Nanobody substitutions against a HigA family antidote protein

The target was an addiction module antidote protein of the HigA family, from Betaproteobacteria.

Target sequence: MRHPGTILREDVLPALDISPAEFAVRMGVSPQSVTDLLLEKCALSPEMALHIAAFLKTSPESWLNMQADMDRWSAT

Starting nanobody binder, numbered sequentially like the target: QVQLVETGGGLVQAGGSLRLSCAASGNTFGINTMGWYRQAPGKQRELVAAIDSGGYTKYADSVQGRFTISRDNAKNAVYLQMNSLTPEDTAVYFCNAKQVNLGSPSGVEYYWGQGTQVTVSS

Folding the sequences together gives this model.
Amino acid sequence: MRHPGTILREDVLPALDISPAEFAVRMGVSPQSVTDLLLEKCALSPEMALHIAAFLKTSPESWLNMQADMDRWSAT
Amino acid sequence: QVQLVETGGGLVQAGGSLRLSCAASGNTFGINTMGWYRQAPGKQRELVAAIDSGGYTKYADSVQGRFTISRDNAKNAVYLQMNSLTPEDTAVYFCNAKQVNLGSPSGVEYYWGQGTQVTVSS
Repeated sequence: MRHPGTILREDVLPALDISPAEFAVRMGVSPQSVTDLLLEKCALSPEMALHIAAFLKTSPESWLNMQADMDRWSAT
Repeated sequence: QVQLVETGGGLVQAGGSLRLSCAASGNTFGINTMGWYRQAPGKQRELVAAIDSGGYTKYADSVQGRFTISRDNAKNAVYLQMNSLTPEDTAVYFCNAKQVNLGSPSGVEYYWGQGTQVTVSS
């Protein structure tokens, strides 16, 4: 199970040819928030999931479900 | 499944202009980035221009200032206005769409059109 930040860093953003800084600007969020997520320093918040889903044209639930699965997997 | 249909290619004299169009159909939810790539004989396919759903654009250095990409999100269509064409712009131009699909292994699916020939004569 991969962290949502890992999927963004390794797969989605490179495929769209979008830098982390550009991603932050497009979503209207701080660059540090994006950096923390992409480096897996924090969980994906519901607020951030909404921003990502709006920009990438995905459902927010897809992102939140991945984070929920991660939380269950690592809750030991 | 997404299908891309390109139109607008052809033969033009150097200094001329062409406008390429590409429309996406099928399961278009999640299409984020659309763009144009080109491949000349004996060369690798290269990015020409891309535009995302928010209107942000990127261009290859070789076309900056001469080509303009634009997008109609309601029609899922992308356009490439090509001005000041030179023989070096001769290539097959391919429409591309990148669909974010988190159900796929990479999270992004790529779709390509059949290509449209652009030939610039001297």

All structures and binding outcomes described here were predicted by computation, and none was measured.

Variant 1. N32Y increased predicted affinity over the starting nanobody. In CDR1, Asn32 had rested against target Leu16 and hydrogen-bonded to the backbone of Phe55. Tyrosine gave up that bond but reached across target Leu16, Ile18, Phe55 and Leu56 and hydrogen-bonded to Arg26. Its ring probably covered this hydrophobic patch better than a small amide could. This became the working design.

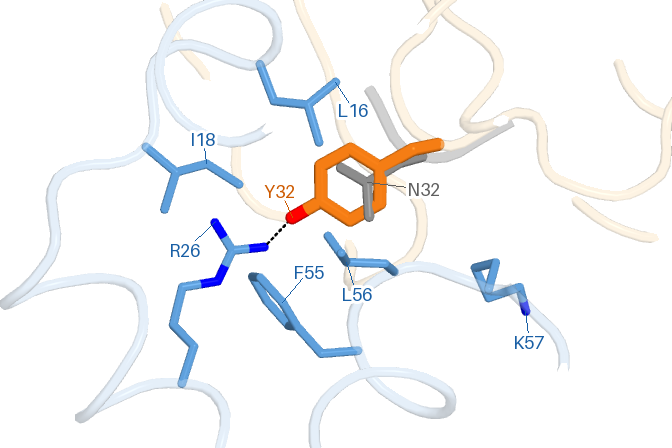
N32Y beside target Leu16, Ile18, Arg26, Phe55 and Leu56, with the old side chain gray, the new one orange and target residues blue. In every panel, a dashed line is a polar contact in that particular model; the text goes by what most predictions agree on, which may be fewer bonds.

Variant 2. With Y32R+K98Y+V100W, predicted affinity decreased sharply, and no reliable complex emerged. In the working design, CDR3 Lys98 had hydrogen-bonded to the backbone of target Ala15, and Val100 had touched target Thr58. Placing a charge on the hydrophobic patch or crowding CDR3 with two large rings could each have been responsible.

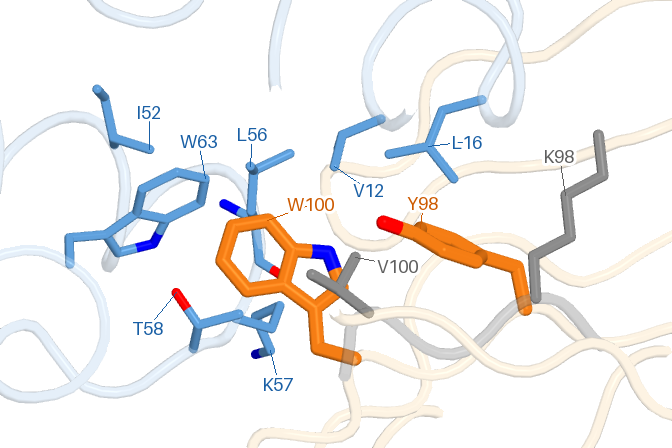
K98Y and V100W, laid onto the working design's pose, near target Val12, Leu16, Leu56 and Thr58.

Variant 3. Y32N+K98M+G103R decreased predicted affinity and left the binding position uncertain. It removed both the ring at 32 and the amine at 98, while adding a charge at CDR3 Gly103, which had made no consistent contact. Losing the ring plausibly contributed, given the first variant.

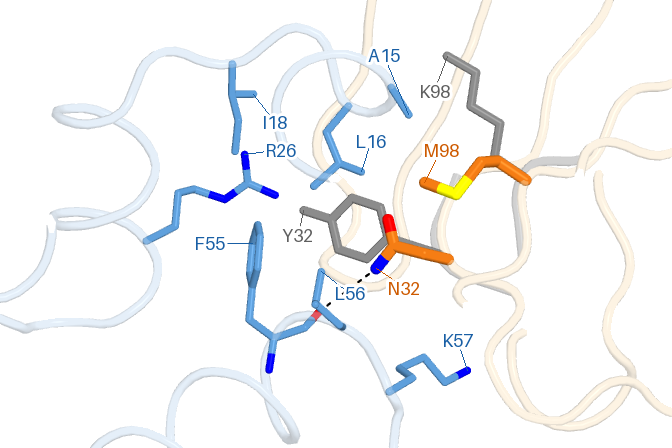
Y32N and K98M near target Ala15, Leu16, Ile18, Phe55 and Leu56.

Variant 4. G30S+D52P+Y110L brought a large decrease in predicted affinity, with no dependable model of the complex. Binder Gly30 and Tyr110 had only grazed the target, whereas CDR2 Asp52 had formed a salt bridge with target Arg26. Proline cannot make that bridge and also restricts the backbone, making it a likely but untested cause.

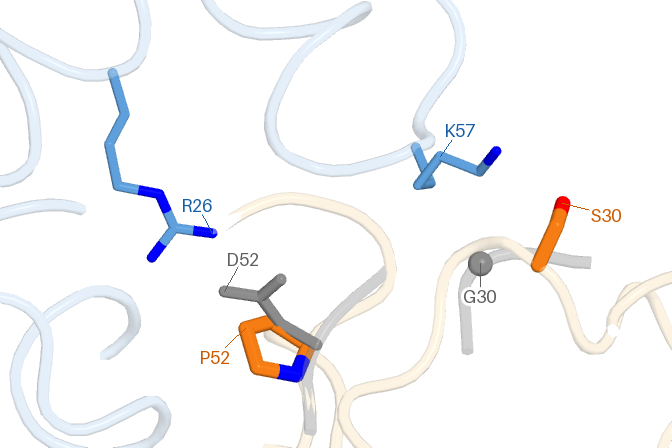
D52P and G30S, laid onto the working design's pose, with target Arg26 and Lys57.

Variant 5. For Y32F+G107K+Y110K, predicted affinity increased greatly. Phe32 kept the tyrosine's hydrophobic contacts without its hydrogen bond to target Arg26, so that bond appeared dispensable. The two CDR3 lysines made no consistent contact, replacing residues that had merely brushed target Val12 and Ala15, while binder Leu102 gained contact with target Thr58. These contacts did not explain so large a gain, and no substitution could be credited alone. All three entered the working design.

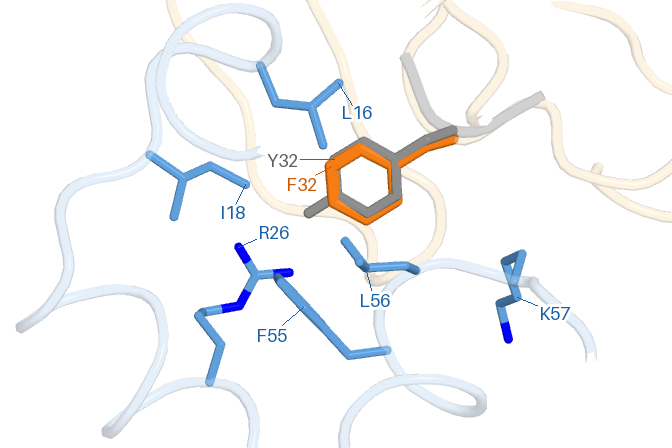
Y32F among target Leu16, Ile18, Arg26, Phe55 and Leu56.

Variant 6. K98I+V100I+S106N left predicted affinity about the same. Ile98 still touched target Leu16 but could not hydrogen-bond to Ala15. Ile100 traded target Val12 for Leu56 while keeping Thr58, and Asn106 lay against target Ile7 as serine had. Binder Val108 lost contact with target Leu16. Gains and losses may have cancelled, and the working design stayed as it was.

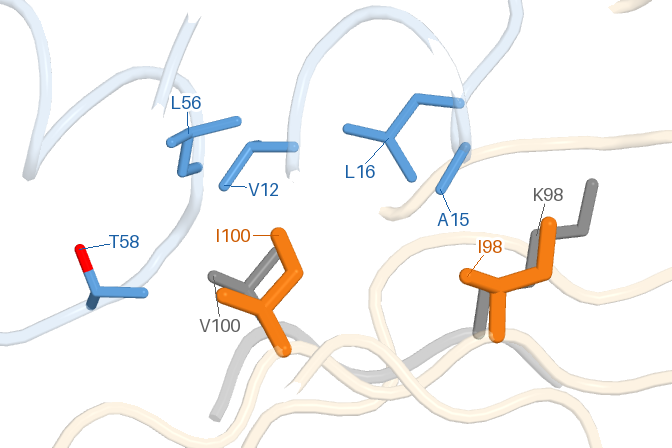
V100I and K98I near target Val12, Ala15, Leu16, Leu56 and Thr58.

Variant 7. F32D alone decreased predicted affinity steeply, and the nanobody could not be placed with confidence. A short, charged side chain replaced the ring that had covered target Leu16, Ile18, Phe55 and Leu56. Burying a carboxylate there would probably cost its bound water while providing little packing in return.

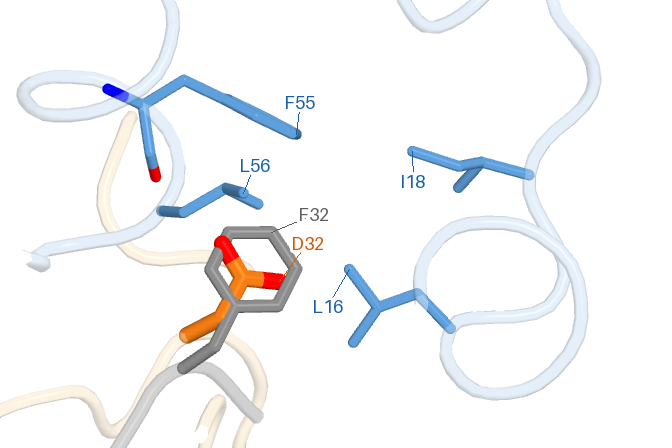
F32D facing target Leu16, Ile18, Phe55 and Leu56.

Variant 8. A large decrease in predicted affinity followed G30D. CDR1 Gly30 had barely reached target Leu56 and Lys57, and aspartate made no stable contact. The interface shifted: binder Phe29 left target Thr58, and Phe32 left Leu16 and Ile18. New polar contacts with target Asp17 and Glu22 did not compensate. Glycine may have allowed a loop shape that positioned both rings.

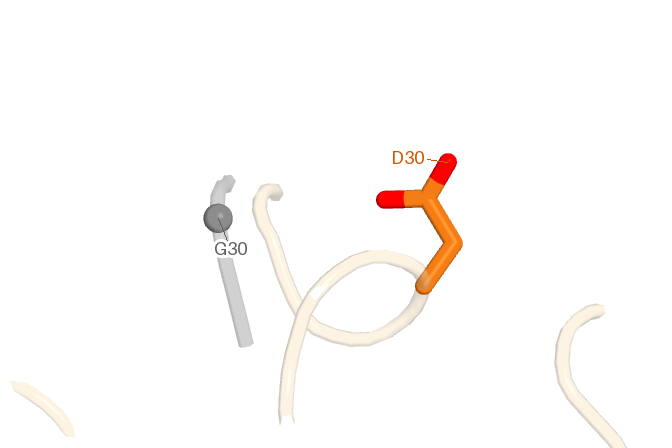
G30D, with the earlier binder laid onto the new pose and no target residue close enough to be drawn.

Variant 9. Under K98Y, predicted affinity decreased. Tyrosine leaned on target Ala15 but lacked the lysine's backbone hydrogen bond there and its contact with Leu16. Binder Phe32 moved from target Ile18 and Phe55 toward Val12 and Ala15. Because isoleucine at 98 had been tolerated in combination, ring bulk may have mattered as well as the lost bond.

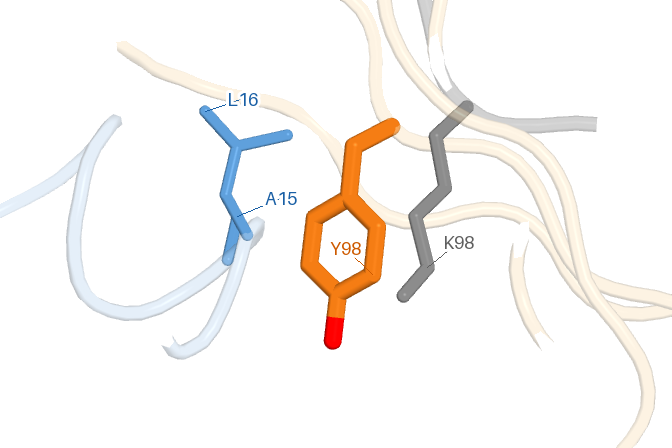
K98Y beside target Ala15 and Leu16.

Variant 10. V108W greatly decreased predicted affinity and yielded no trustworthy binding arrangement. CDR3 Val108 had fitted against Val12, Ala15 and Leu16 on a target helix. Tryptophan is also hydrophobic, but it was probably too large for that space.

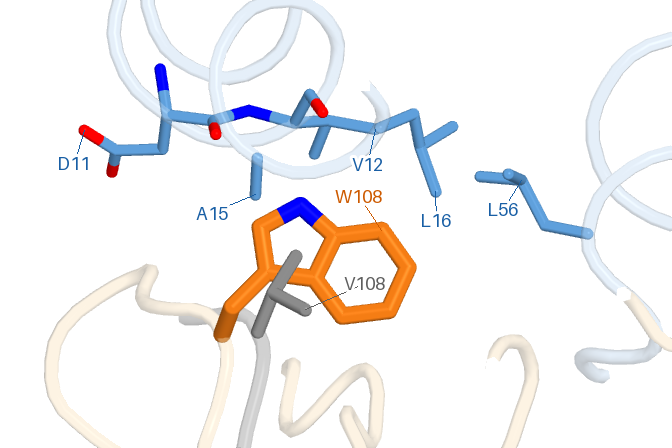
V108W near target Asp11, Val12, Ala15 and Leu16.

Variant 11. With I31Y+F32L+S53A, the decrease in predicted affinity was large. Leu32 retained target Leu16 and Leu56 but missed Ile18 and Phe55, and binder Val108 lost target Leu16. Binder positions 31 and 53 met target Lys57 much as before. Incomplete coverage of the patch was the clearest suspect, although F32L was not tested alone.

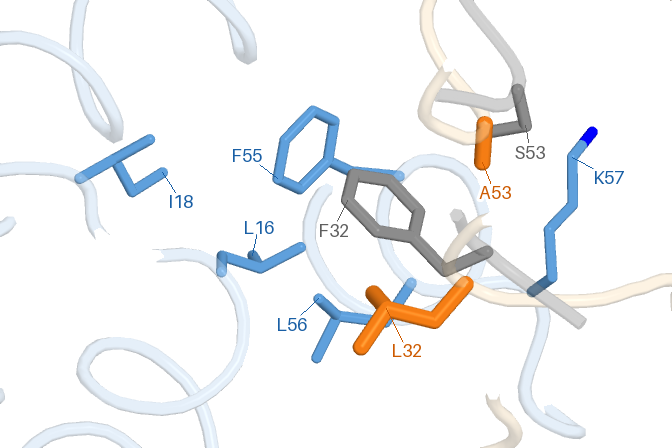
F32L and S53A with target Leu16, Ile18, Phe55, Leu56 and Lys57.

Variant 12. F29I caused a steep decrease in predicted affinity. CDR1 Phe29 had lain against target Thr58, whereas isoleucine found no lasting contact. Binder Phe32 also lost target Leu16, Ile18 and Phe55, despite new contacts elsewhere. The ring at 29 may therefore have helped hold CDR1 in place.

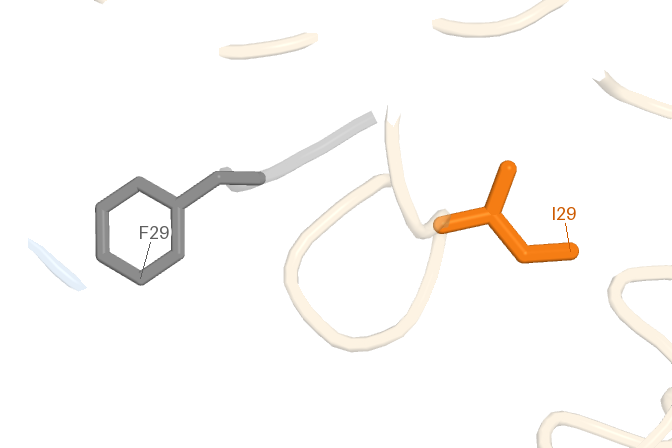
F29I, with the earlier binder laid onto the new pose and no target residue near enough to show.

Variant 13. S53R+Y56A+L102R decreased predicted affinity by a wide margin. In CDR2, Arg53 added a hydrogen bond to the backbone of target Phe55, but Ala56 nearly lost the tyrosine's contact with target Arg26. CDR3 Leu102 had nestled against target Thr58, Ser62, Trp63 and Met66, while arginine only skimmed Ser62. The lost packing probably outweighed the new contacts.

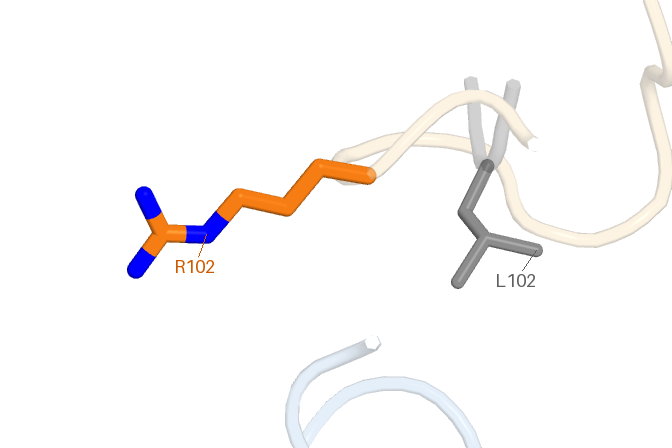
L102R, with the earlier binder laid onto the new pose and no target residue within drawing range.

Variant 14. After K58Y, predicted affinity decreased sharply and the complex was no longer confidently modelled. CDR2 Lys58 had held target Asp17 through both a salt bridge and a backbone hydrogen bond. Neutral tyrosine cannot form the bridge, which suggested that this acidic loop needed a positive partner.

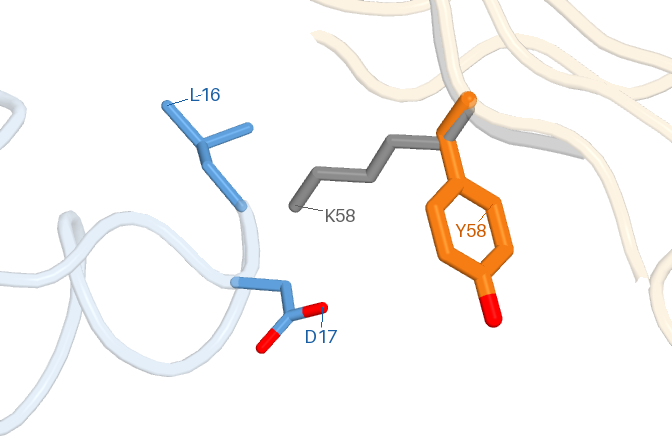
K58Y, laid onto the working design's pose, beside target Leu16 and Asp17.

Variant 15. V108G decreased predicted affinity. Without the valine's packing against target Val12, Ala15 and Leu16, glycine only brushed Asp11 and Ala15. Binder Lys58 also switched its salt bridge from target Asp17 to Glu22. Together with the tryptophan result, this suggested that position 108 needed a modest hydrophobic side chain.

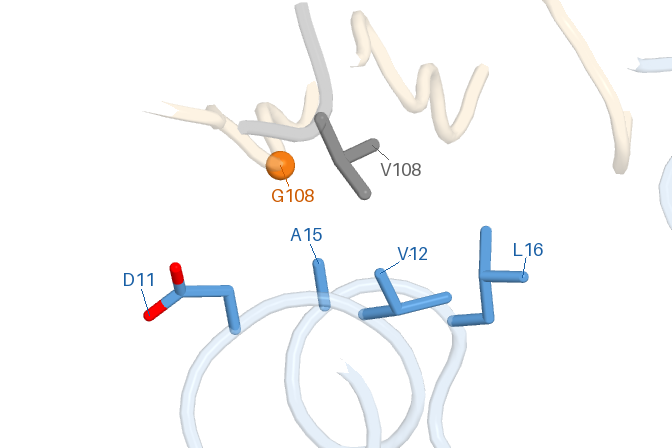
V108G near target Asp11, Val12, Ala15 and Leu16.

Variant 16. V100I on its own increased predicted affinity. Valine had touched target Val12 and Thr58; isoleucine reached Leu16, Leu56 and Thr58, although binder Phe29 lost its contact with target Thr58. The extra carbon probably filled space beside the two leucines. In variant 6, the accompanying substitutions may have masked this benefit. Ile100 joined the working design.

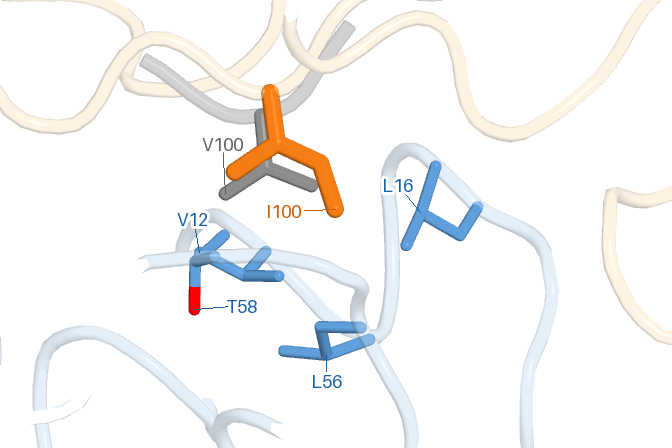
V100I among target Val12, Leu16, Leu56 and Thr58.

Variant 17. For S53D+P105Y+K107D, predicted affinity decreased. Asp53 gained a salt bridge to target Lys57, but Tyr105 and Asp107 made no consistent contact. Binder Pro105 had grazed target Asp11, and in the latest working design Lys107 had packed against target Ile7 and Asp11, though near the like charge of Arg2. Losing that packing or the proline's rigidity may have outweighed the new bridge.

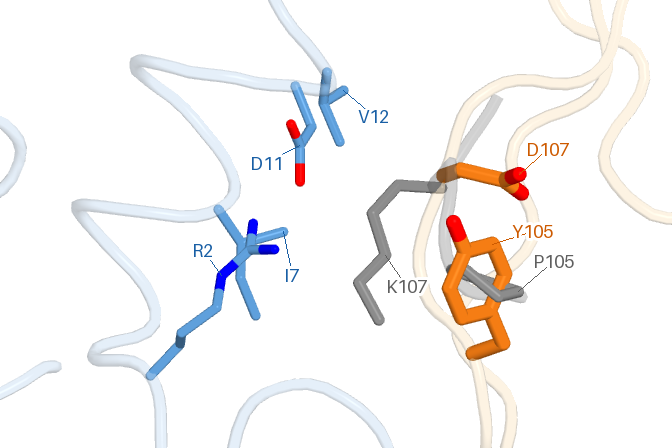
K107D and P105Y near target Arg2, Ile7, Asp11 and Val12.

Variant 18. D52I+K58F+K107G produced a large decrease in predicted affinity, with no reliable placement on the target. It removed both CDR2 salt bridges, to target Arg26 and Asp17, along with the packing of binder Lys107. The result agreed with variant 14 but did not separate the three substitutions.

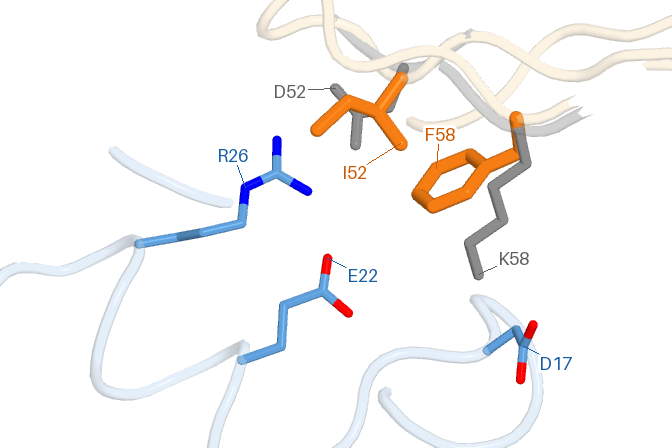
K58F and D52I, laid onto the working design's pose, with target Asp17, Glu22 and Arg26.

The best design was variant 16, carrying N32F+V100I+G107K+Y110K relative to the start. Its predicted affinity was far higher, and its interface was confidently modelled.

Final sequence: QVQLVETGGGLVQAGGSLRLSCAASGNTFGIFTMGWYRQAPGKQRELVAAIDSGGYTKYADSVQGRFTISRDNAKNAVYLQMNSLTPEDTAVYFCNAKQINLGSPSKVEKYWGQGTQVTVSS

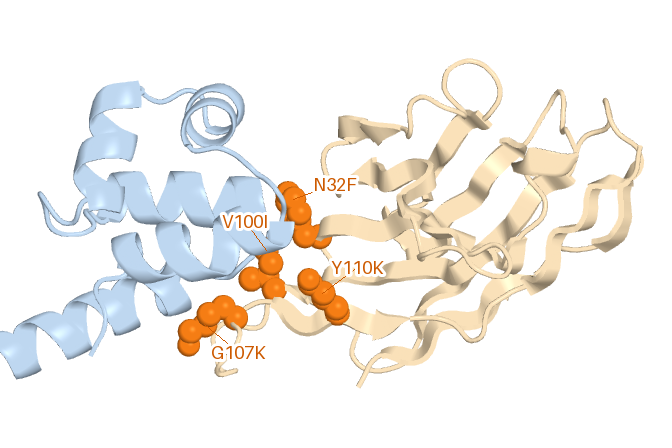
The final complex, with the target pale blue, the binder pale orange and side chains that differ from the start as orange spheres.

The predictions favored a binder that covered the target's hydrophobic patch with well-sized side chains: an aromatic ring at 32 over Leu16, Ile18, Phe55 and Leu56, isoleucine at 100 against Leu16, Leu56 and Thr58, and valine at 108 against Val12, Ala15 and Leu16. Around this core, they favored binder Lys58 paired with target Asp17, and Lys98 bonded to the backbone of target Ala15. Binder Asp52 and Tyr56 at target Arg26, and Leu102 at target Trp63 and Met66, also seemed worth keeping, though each was changed only in combination.

The predictions also favored preserving binder Phe29 and Gly30, probably for the shape of CDR1. They argued against charge at 32, tyrosine at 58 or 98, too much or too little bulk at 108, and trading hydrophobic packing for extra polar contacts.